The target is a YbjN domain-containing protein from Desulfovibrionaceae.

Target sequence: MTIEQIFQLLQAEGYLPRLDDDGDIVFKAQGRHVFASAQEDDPDFMRFFLDLYIDAGETSKAALLQAANHAQRKLKCVKSMLLRSDEDGFLIRLSVELFTDMATLSRCATRCIDILCTATHSVQKSITNDEQD

Starting minibinder sequence: DDDDDDRRRGRRSERERDERRARRYGPGNSLYSREADALGEFESLRNLSGGERERRIREILALQFNDVDPEDVRDFMELFP

Backbone model:
Amino acid sequence: MTIEQIFQLLQAEGYLPRLDDDGDIVFKAQGRHVFASAQEDDPDFMRFFLDLYIDAGETSKAALLQAANHAQRKLKCVKSMLLRSDEDGFLIRLSVELFTDMATLSRCATRCIDILCTATHSVQKSITNDEQD
Amino acid sequence: DDDDDDRRRGRRSERERDERRARRYGPGNSLYSREADALGEFESLRNLSGGERERRIREILALQFNDVDPEDVRDFMELFP
């Protein structure tokens, strides 16, 4: 599948996608910026993802990684990556990565996006539950 | 020069792309953004009774989770008042 096909699918589902400077799709879902990407040299693969910024004072690195691991265990298809960790805070990516086609994606795209948003909530809840130091 | 064309198609350094996205969108995607808590399915769950709300949460979680246990349901009941 191509980025153009995914873009048209998202429009048909009622999102307001646009292309960013890198040629990826960006749109808002449930108050968050979500991205979709495809690979020309692997047309069976696509991903939805979002990046979360967490201030250093809101949690520890250990608590964040435990929360992210819990979300991956509980939710279908979720992968997490710590992209940055420094004195100012953390940047974590949550993604749903799929080997799929347009027919299947048409049936499940909204669920994939909902899963990403639920994963964000799961991370937030897990961090709140682990704030007992 | 050809490397610039490949870069525009998103094939060069994924790390560079990750850092640009983090700068552009990271602050707006704070973990505790109030926009993420607004509207949509939150409204429909608020209008359900405890039993109906619980059943609907179980249905939603079954579509999204590998396994749904009672703690998951309780956690989401608290989040969708």
């Amino acid at each position: 599948m191509t980025i153009e096909q995914i873009f048209q699918l998202l429009q048909a589902e009622g999102y307001l996608p646009r292309l960013d400077d890198d040629g990826d799709i960006v749109f808002k879902a449930q108050g968050r910026h979500v991205f979709a990407s495809a690979q020309e040299d692997d047309p069976d693969f696509m991903r939805f993802f979002l990046d979360l910024y967490i201030d250093a004072g809101e949690t520890s690195k250990a608590a964040l990684l435990q929360a992210a691991n819990h979300a991956q265990r509980k939710l279908k298809c979720v992968k997490s990556m710590l992209l940055r960790s420094d004195e100012d805070g953390f940047l974590i990516r949550l993604s749903v990565e799929l080997f799929t086609d347009m027919a299947t994606l048409s049936r499940c795209a909204t669920r994939c996006i909902d899963i990403l948003c639920t994963a964000t909530h799961s991370v937030q809840k897990s961090i709140t539950n682990d704030e007992q130091d | 020069d050809d490397d610039d064309d490949d870069r525009r198609r998103g094939r060069r350094s994924e790390r560079e792309r990750d850092e640009r996205r983090a700068r552009r969108y990271g602050p707006g995607n704070s973990l505790y953004s109030r926009e993420a808590d607004a509207l949509g399915e939150f409204e429909s769950l608020r209008n359900l009774s405890g039993g109906e709300r619980e059943r609907r949460i179980r249905e939603i979680l079954a579509l999204q989770f590998n396994d749904v246990d009672p703690e998951d349901v309780r956690d989401f009941m608290e989040l969708f008042p």

All structures and outcomes described here are computed, and no binding has been measured.

## Mutant 1: L31V, Y32R, F65M

Introduced into the starting binder, L31V, Y32R and F65M produce no net change in predicted binding. V31 still packs against target I54 and Q124, R32 adds a salt bridge to target E58, and M65 lacks the phenylalanine's contact with target T118. Gains and losses may cancel, and the starting design remains the parent sequence.

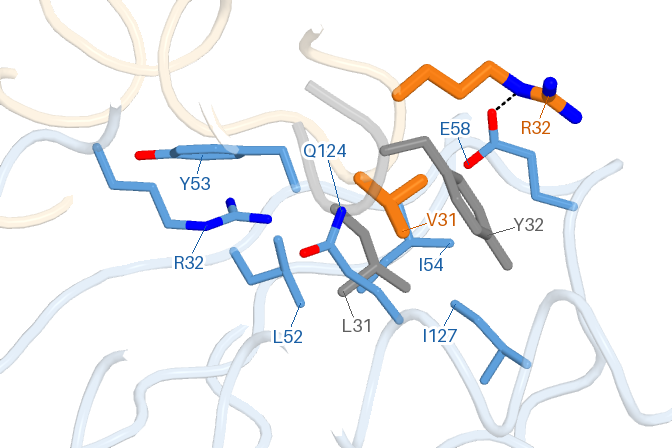
L31V and Y32R near target I54, E58 and Q124, with old side chains gray, new ones orange and target residues blue. Each close-up shows one of several predicted models, with close polar atoms joined by dashes; the discussion ignores those that don't recur across predictions.

## Mutant 2: G28S, E41Q

G28S and E41Q are predicted to strengthen binding. In helix 2, serine hydrogen-bonds to target H33, where glycine made no steady contact. In the following loop, glutamine removes a negative charge beside target D114 and hydrogen-bonds to target Q30, T118 and the D114 backbone. Either substitution could account for the gain, and both enter the parent sequence.

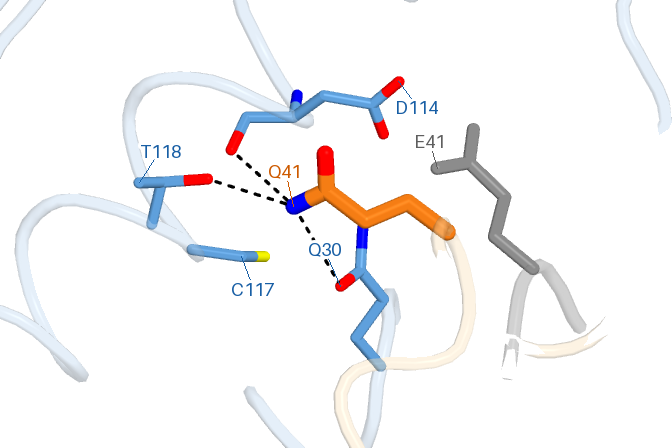
E41Q beside target Q30, D114 and T118, with the old binder laid onto the new pose.

## Mutant 3: L31M, Q64Y

Relative to the parent sequence, L31M and Q64Y make the predicted interaction far weaker. Loop residue L31 packs against target I54, V123 and Q124, while Q64, in helix 3, lies against target D114 and I115 and hydrogen-bonds to T118. The mutant cannot be placed reliably, so the cause is unresolved, and it is discarded.

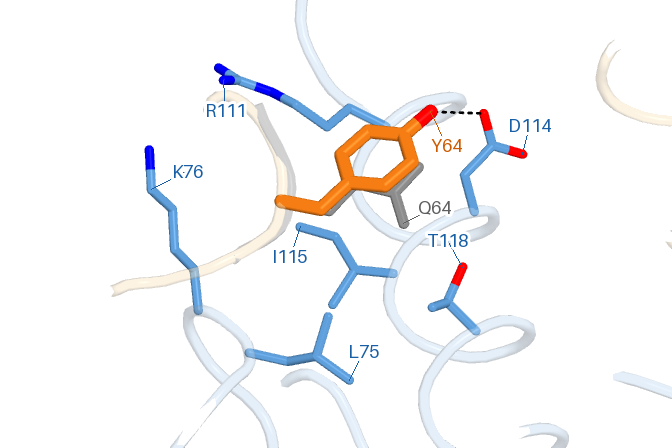
Q64Y near target K76, D114, I115 and T118.

## Mutant 4: Y25N, S28T, G40E

With Y25N, S28T and G40E, the binder is predicted to rank far below the parent sequence. Asparagine gives up the aromatic packing of Y25 against target V26 and F35, T28 loses the hydrogen bond to target H33, and E40 loses glycine's backbone bond to target Q30. The binder also shifts, further obscuring individual effects. None is retained.

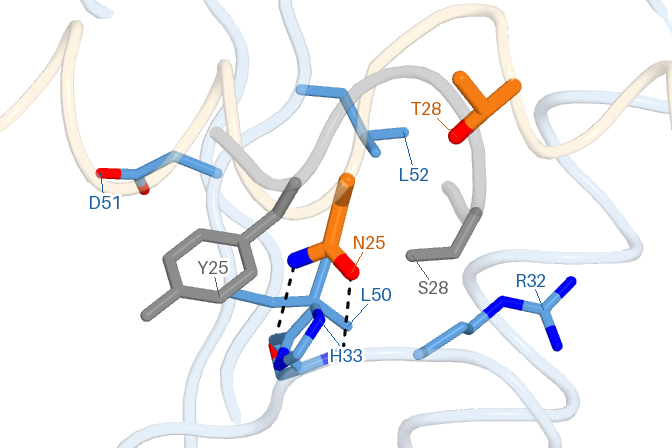
Y25N and S28T near target R32 and H33, with the old binder laid onto the new pose.

## Mutant 5: E35D, Q64A, D67S

For predicted binding, E35D, Q64A and D67S are very harmful, and are dropped. No reliable arrangement of the complex emerges. In the parent sequence, E35 only grazes the target and D67 binds target K74 through its own backbone. Q64, also replaced in mutant 3, is therefore the likeliest culprit, since alanine cannot reproduce its hydrogen bond to target T118.

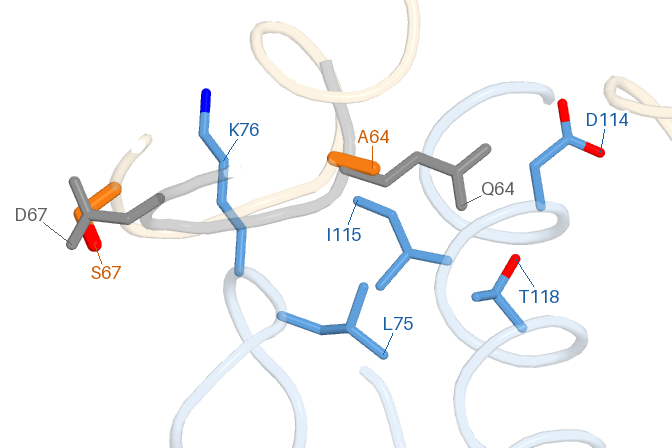
Q64A and D67S near target K76, D114 and T118.

## Mutant 6: F65M

All told, the F65M mutant is predicted to bind more strongly, and it becomes the parent sequence. Methionine keeps this loop position against target K74 and L75 but leaves T118, while binder Y32 gains a hydrogen bond to target T128. A flexible side chain may fit more easily than a ring. In mutant 1, the accompanying substitutions or the different background may have masked this benefit.

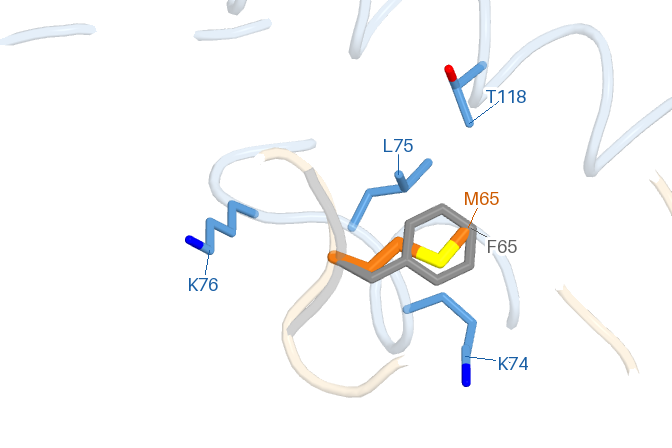
F65M beside target K74, L75 and T118.

## Mutant 7: L31I

Introduced into the parent sequence, L31I produces a loss in predicted binding and is rejected. Isoleucine keeps the backbone pairing with target Y53, but trades packing on target L52 and I127 for V123 and loses a backbone bond to Q124. Side-chain shape probably matters, although the similarly branched valine was tolerated within mutant 1.

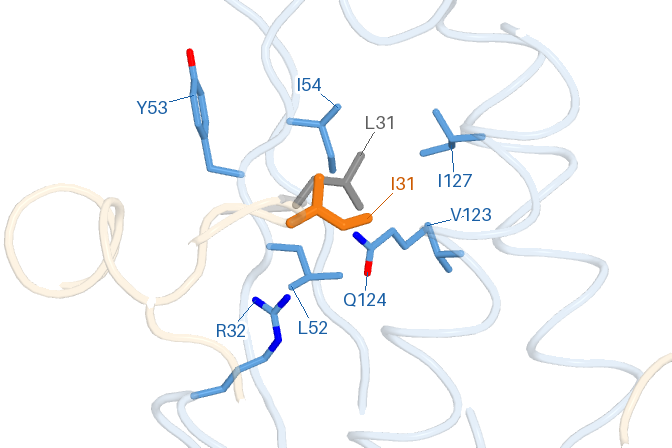
L31I among target L52, I54, V123, Q124 and I127.

## Mutant 8: Y32N

Y32N is expected to leave binding essentially unchanged, so tyrosine stays. The ring packs against target E58 and Q124 and hydrogen-bonds to T128, whereas asparagine hydrogen-bonds directly to E58 and Q124. These polar contacts appear to compensate for the lost packing.

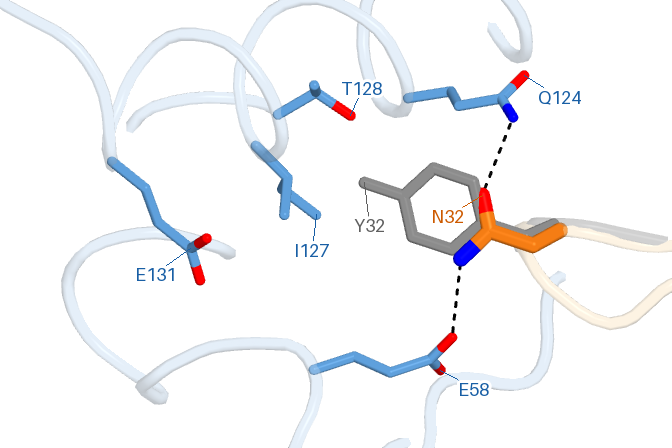
Y32N near target E58, Q124 and T128.

## Mutant 9: R24I, D37E, F76I

Relative to the parent sequence, R24I, D37E and F76I make the modelled interaction weaker. I24 forfeits a salt bridge to target D21, and E37 loses backbone pairing with target Q30. In helix 4, I76 only brushes target H121, whereas phenylalanine rests on both T118 and H121. Any of these losses could contribute, and all three substitutions are discarded.

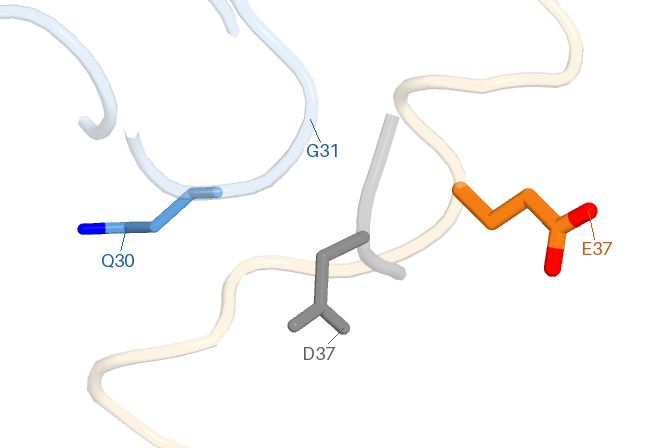
D37E beside target Q30 and G31.

## Mutant 10: S28H, F76L

With S28H and F76L, the binder likely ranks below the parent sequence in predicted binding. Histidine packs against target H33 but loses the hydrogen bonds from serine to target R32 and H33. L76 reaches target H121 but not T118. Their effects cannot be separated, and neither is kept.

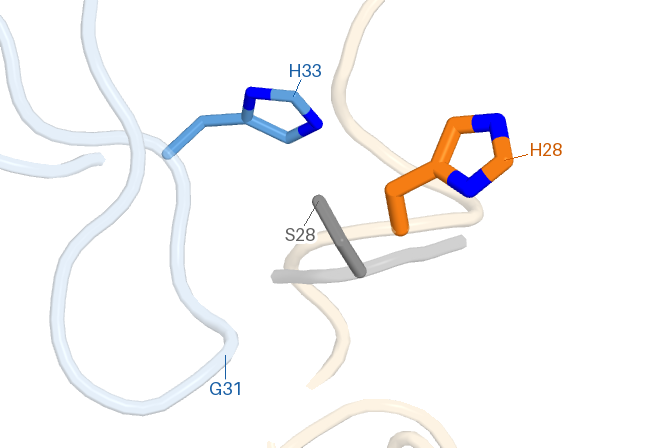
S28H near target G31 and H33.

## Mutant 11: S33K, N66T, D69N

For computed binding, S33K, N66T and D69N are harmful. K33, replacing a marginally engaged serine, bonds to the target G31 backbone but brings positive charge near target K28. T66 loses the hydrogen bond to the target R73 backbone, and N69 cannot form a salt bridge with target K74. Poorer charge matching plausibly contributes, and the parent sequence stands.

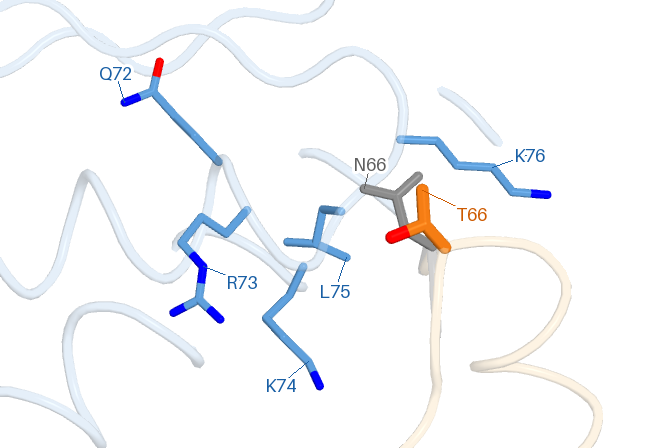
N66T beside target R73 and K74.

## Mutant 12: R20Y

All told, the R20Y mutant is predicted to bind more weakly and is set aside. The arginine in helix 2 forms a salt bridge with target D22, whereas tyrosine makes only glancing contact with target D21. Binder R21 also loses its bridges to target D20 and D22, suggesting a looser hold on this acidic patch.

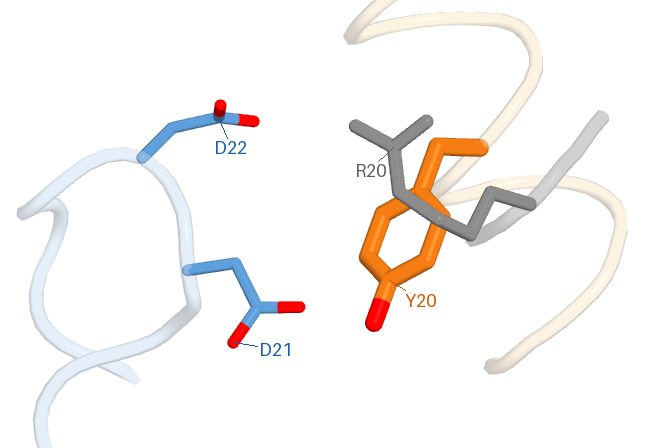
R20Y near target D21 and D22.

## Mutant 13: Q41Y

Introduced into the parent sequence, Q41Y produces a large loss in predicted binding, so glutamine is retained. Tyrosine still packs against target Q30 and D114 and hydrogen-bonds to D114, but the bonds to target T118 and the D114 backbone disappear. Binder N29 also loses its backbone pairing with target Y53. The bulky ring probably disturbs the interface beyond its own site.

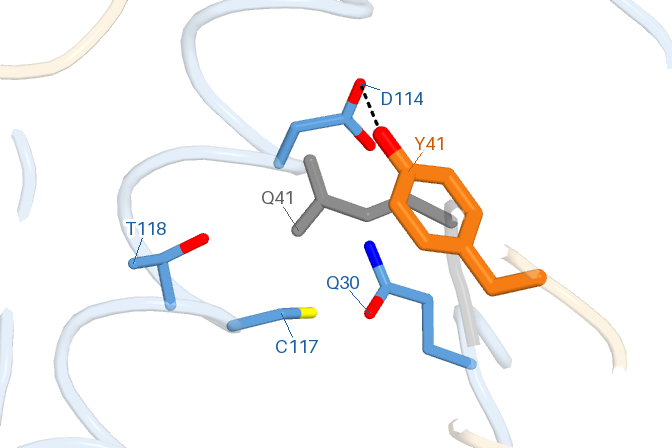
Q41Y among target Q30, D114 and T118.

## Mutant 14: Y32L, E35H, F76M

Y32L, E35H and F76M are predicted to weaken binding and are not carried forward. L32 scarcely reaches target Q124 and, unlike asparagine, offers no polar replacement for tyrosine's contacts. H35 loses the salt bridge to target K28. M76, like the earlier replacements at this position, misses target T118, though no mutant isolates that loss.

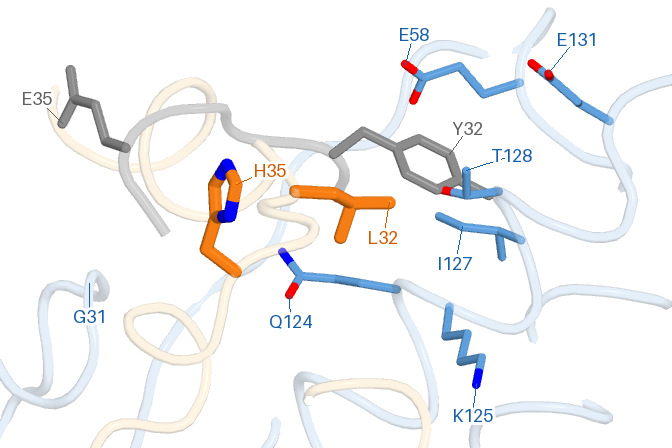
Y32L and E35H near target G31, E58, Q124 and T128.

## Mutant 15: R20Y, A22R, A38P

Relative to the parent sequence, R20Y, A22R and A38P make the predicted interaction stronger, and all three are adopted. Y20 again loses the bridge to target D22. However, R22 keeps alanine's packing on target Y53 and adds a salt bridge to D55, while P38 packs against target H121, where alanine had no steady contact. Since R20Y alone is unfavorable, the gain probably comes from one or both of its partners.

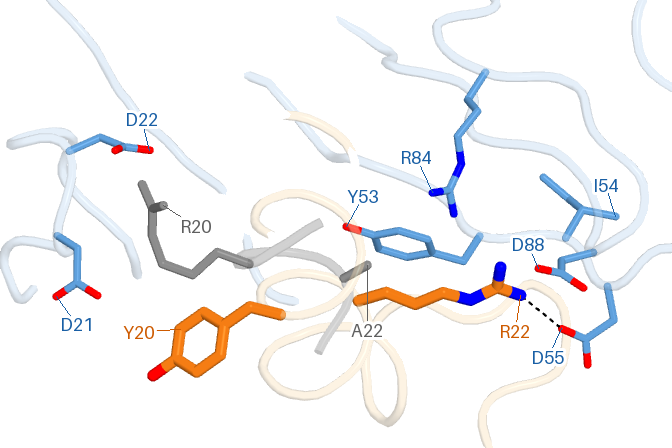
A22R and R20Y near target D21, D22, Y53 and D55.

## Mutant 16: S30D

With S30D, the binder is expected to rank below the parent sequence, and serine stays. Both residues bond to target R32 through their backbone, and aspartate gains no salt bridge. Binder P38 loses contact with target H121, but the local contacts do not explain the decline.

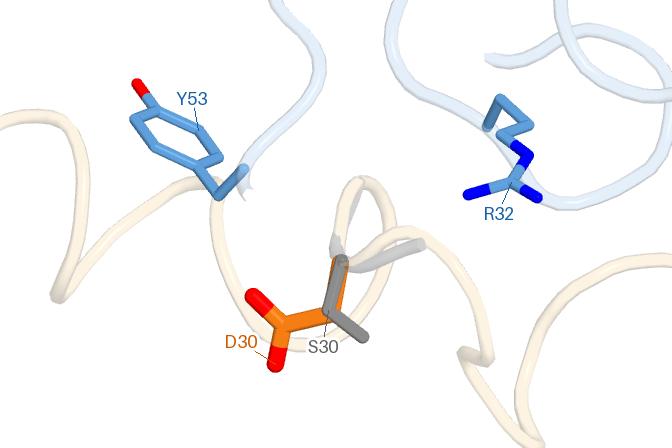
S30D near target R32 and Y53.

## Requirements of the target

The best design is mutant 15, which carries R20Y, A22R, G28S, A38P, E41Q and F65M. It is predicted to bind far better than the starting design, with a confidently modelled interface.

Final sequence: DDDDDDRRRGRRSERERDEYRRRRYGPSNSLYSREADPLGQFESLRNLSGGERERRIREILALQMNDVDPEDVRDFMELFP

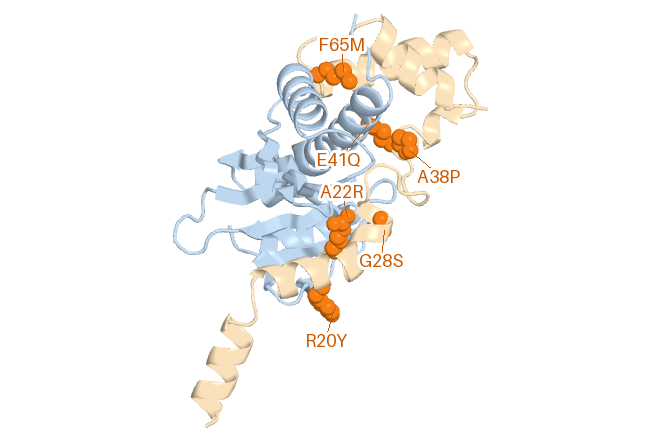
The final complex, with the target pale blue, the binder pale orange and side chains that differ from the start as orange spheres.

The predictions favor a binder whose N29 and L31 pair with the backbone of target Y53, with leucine rather than isoleucine packing against target I54 and I127. Single substitutions support glutamine over tyrosine at binder position 41, methionine over phenylalanine at 65, and serine over aspartate at 30. Binder position 32 accepts tyrosine or asparagine, both capable of hydrogen bonding.

Less certain evidence, from combined substitutions, favors keeping binder Q64 against target D114 and T118, aromatic Y25 against target F35, and F76 against target T118 and H121, along with serine at 28 and proline at 38. The modelled charge pattern places helix 2 arginines opposite target D20, D22 and D55, and acidic binder residues opposite target K28, K74 and K125. The predictions disfavor bulk at position 41, and more tentatively warn against breaking these salt bridges or placing like charges beside target D114 and K28.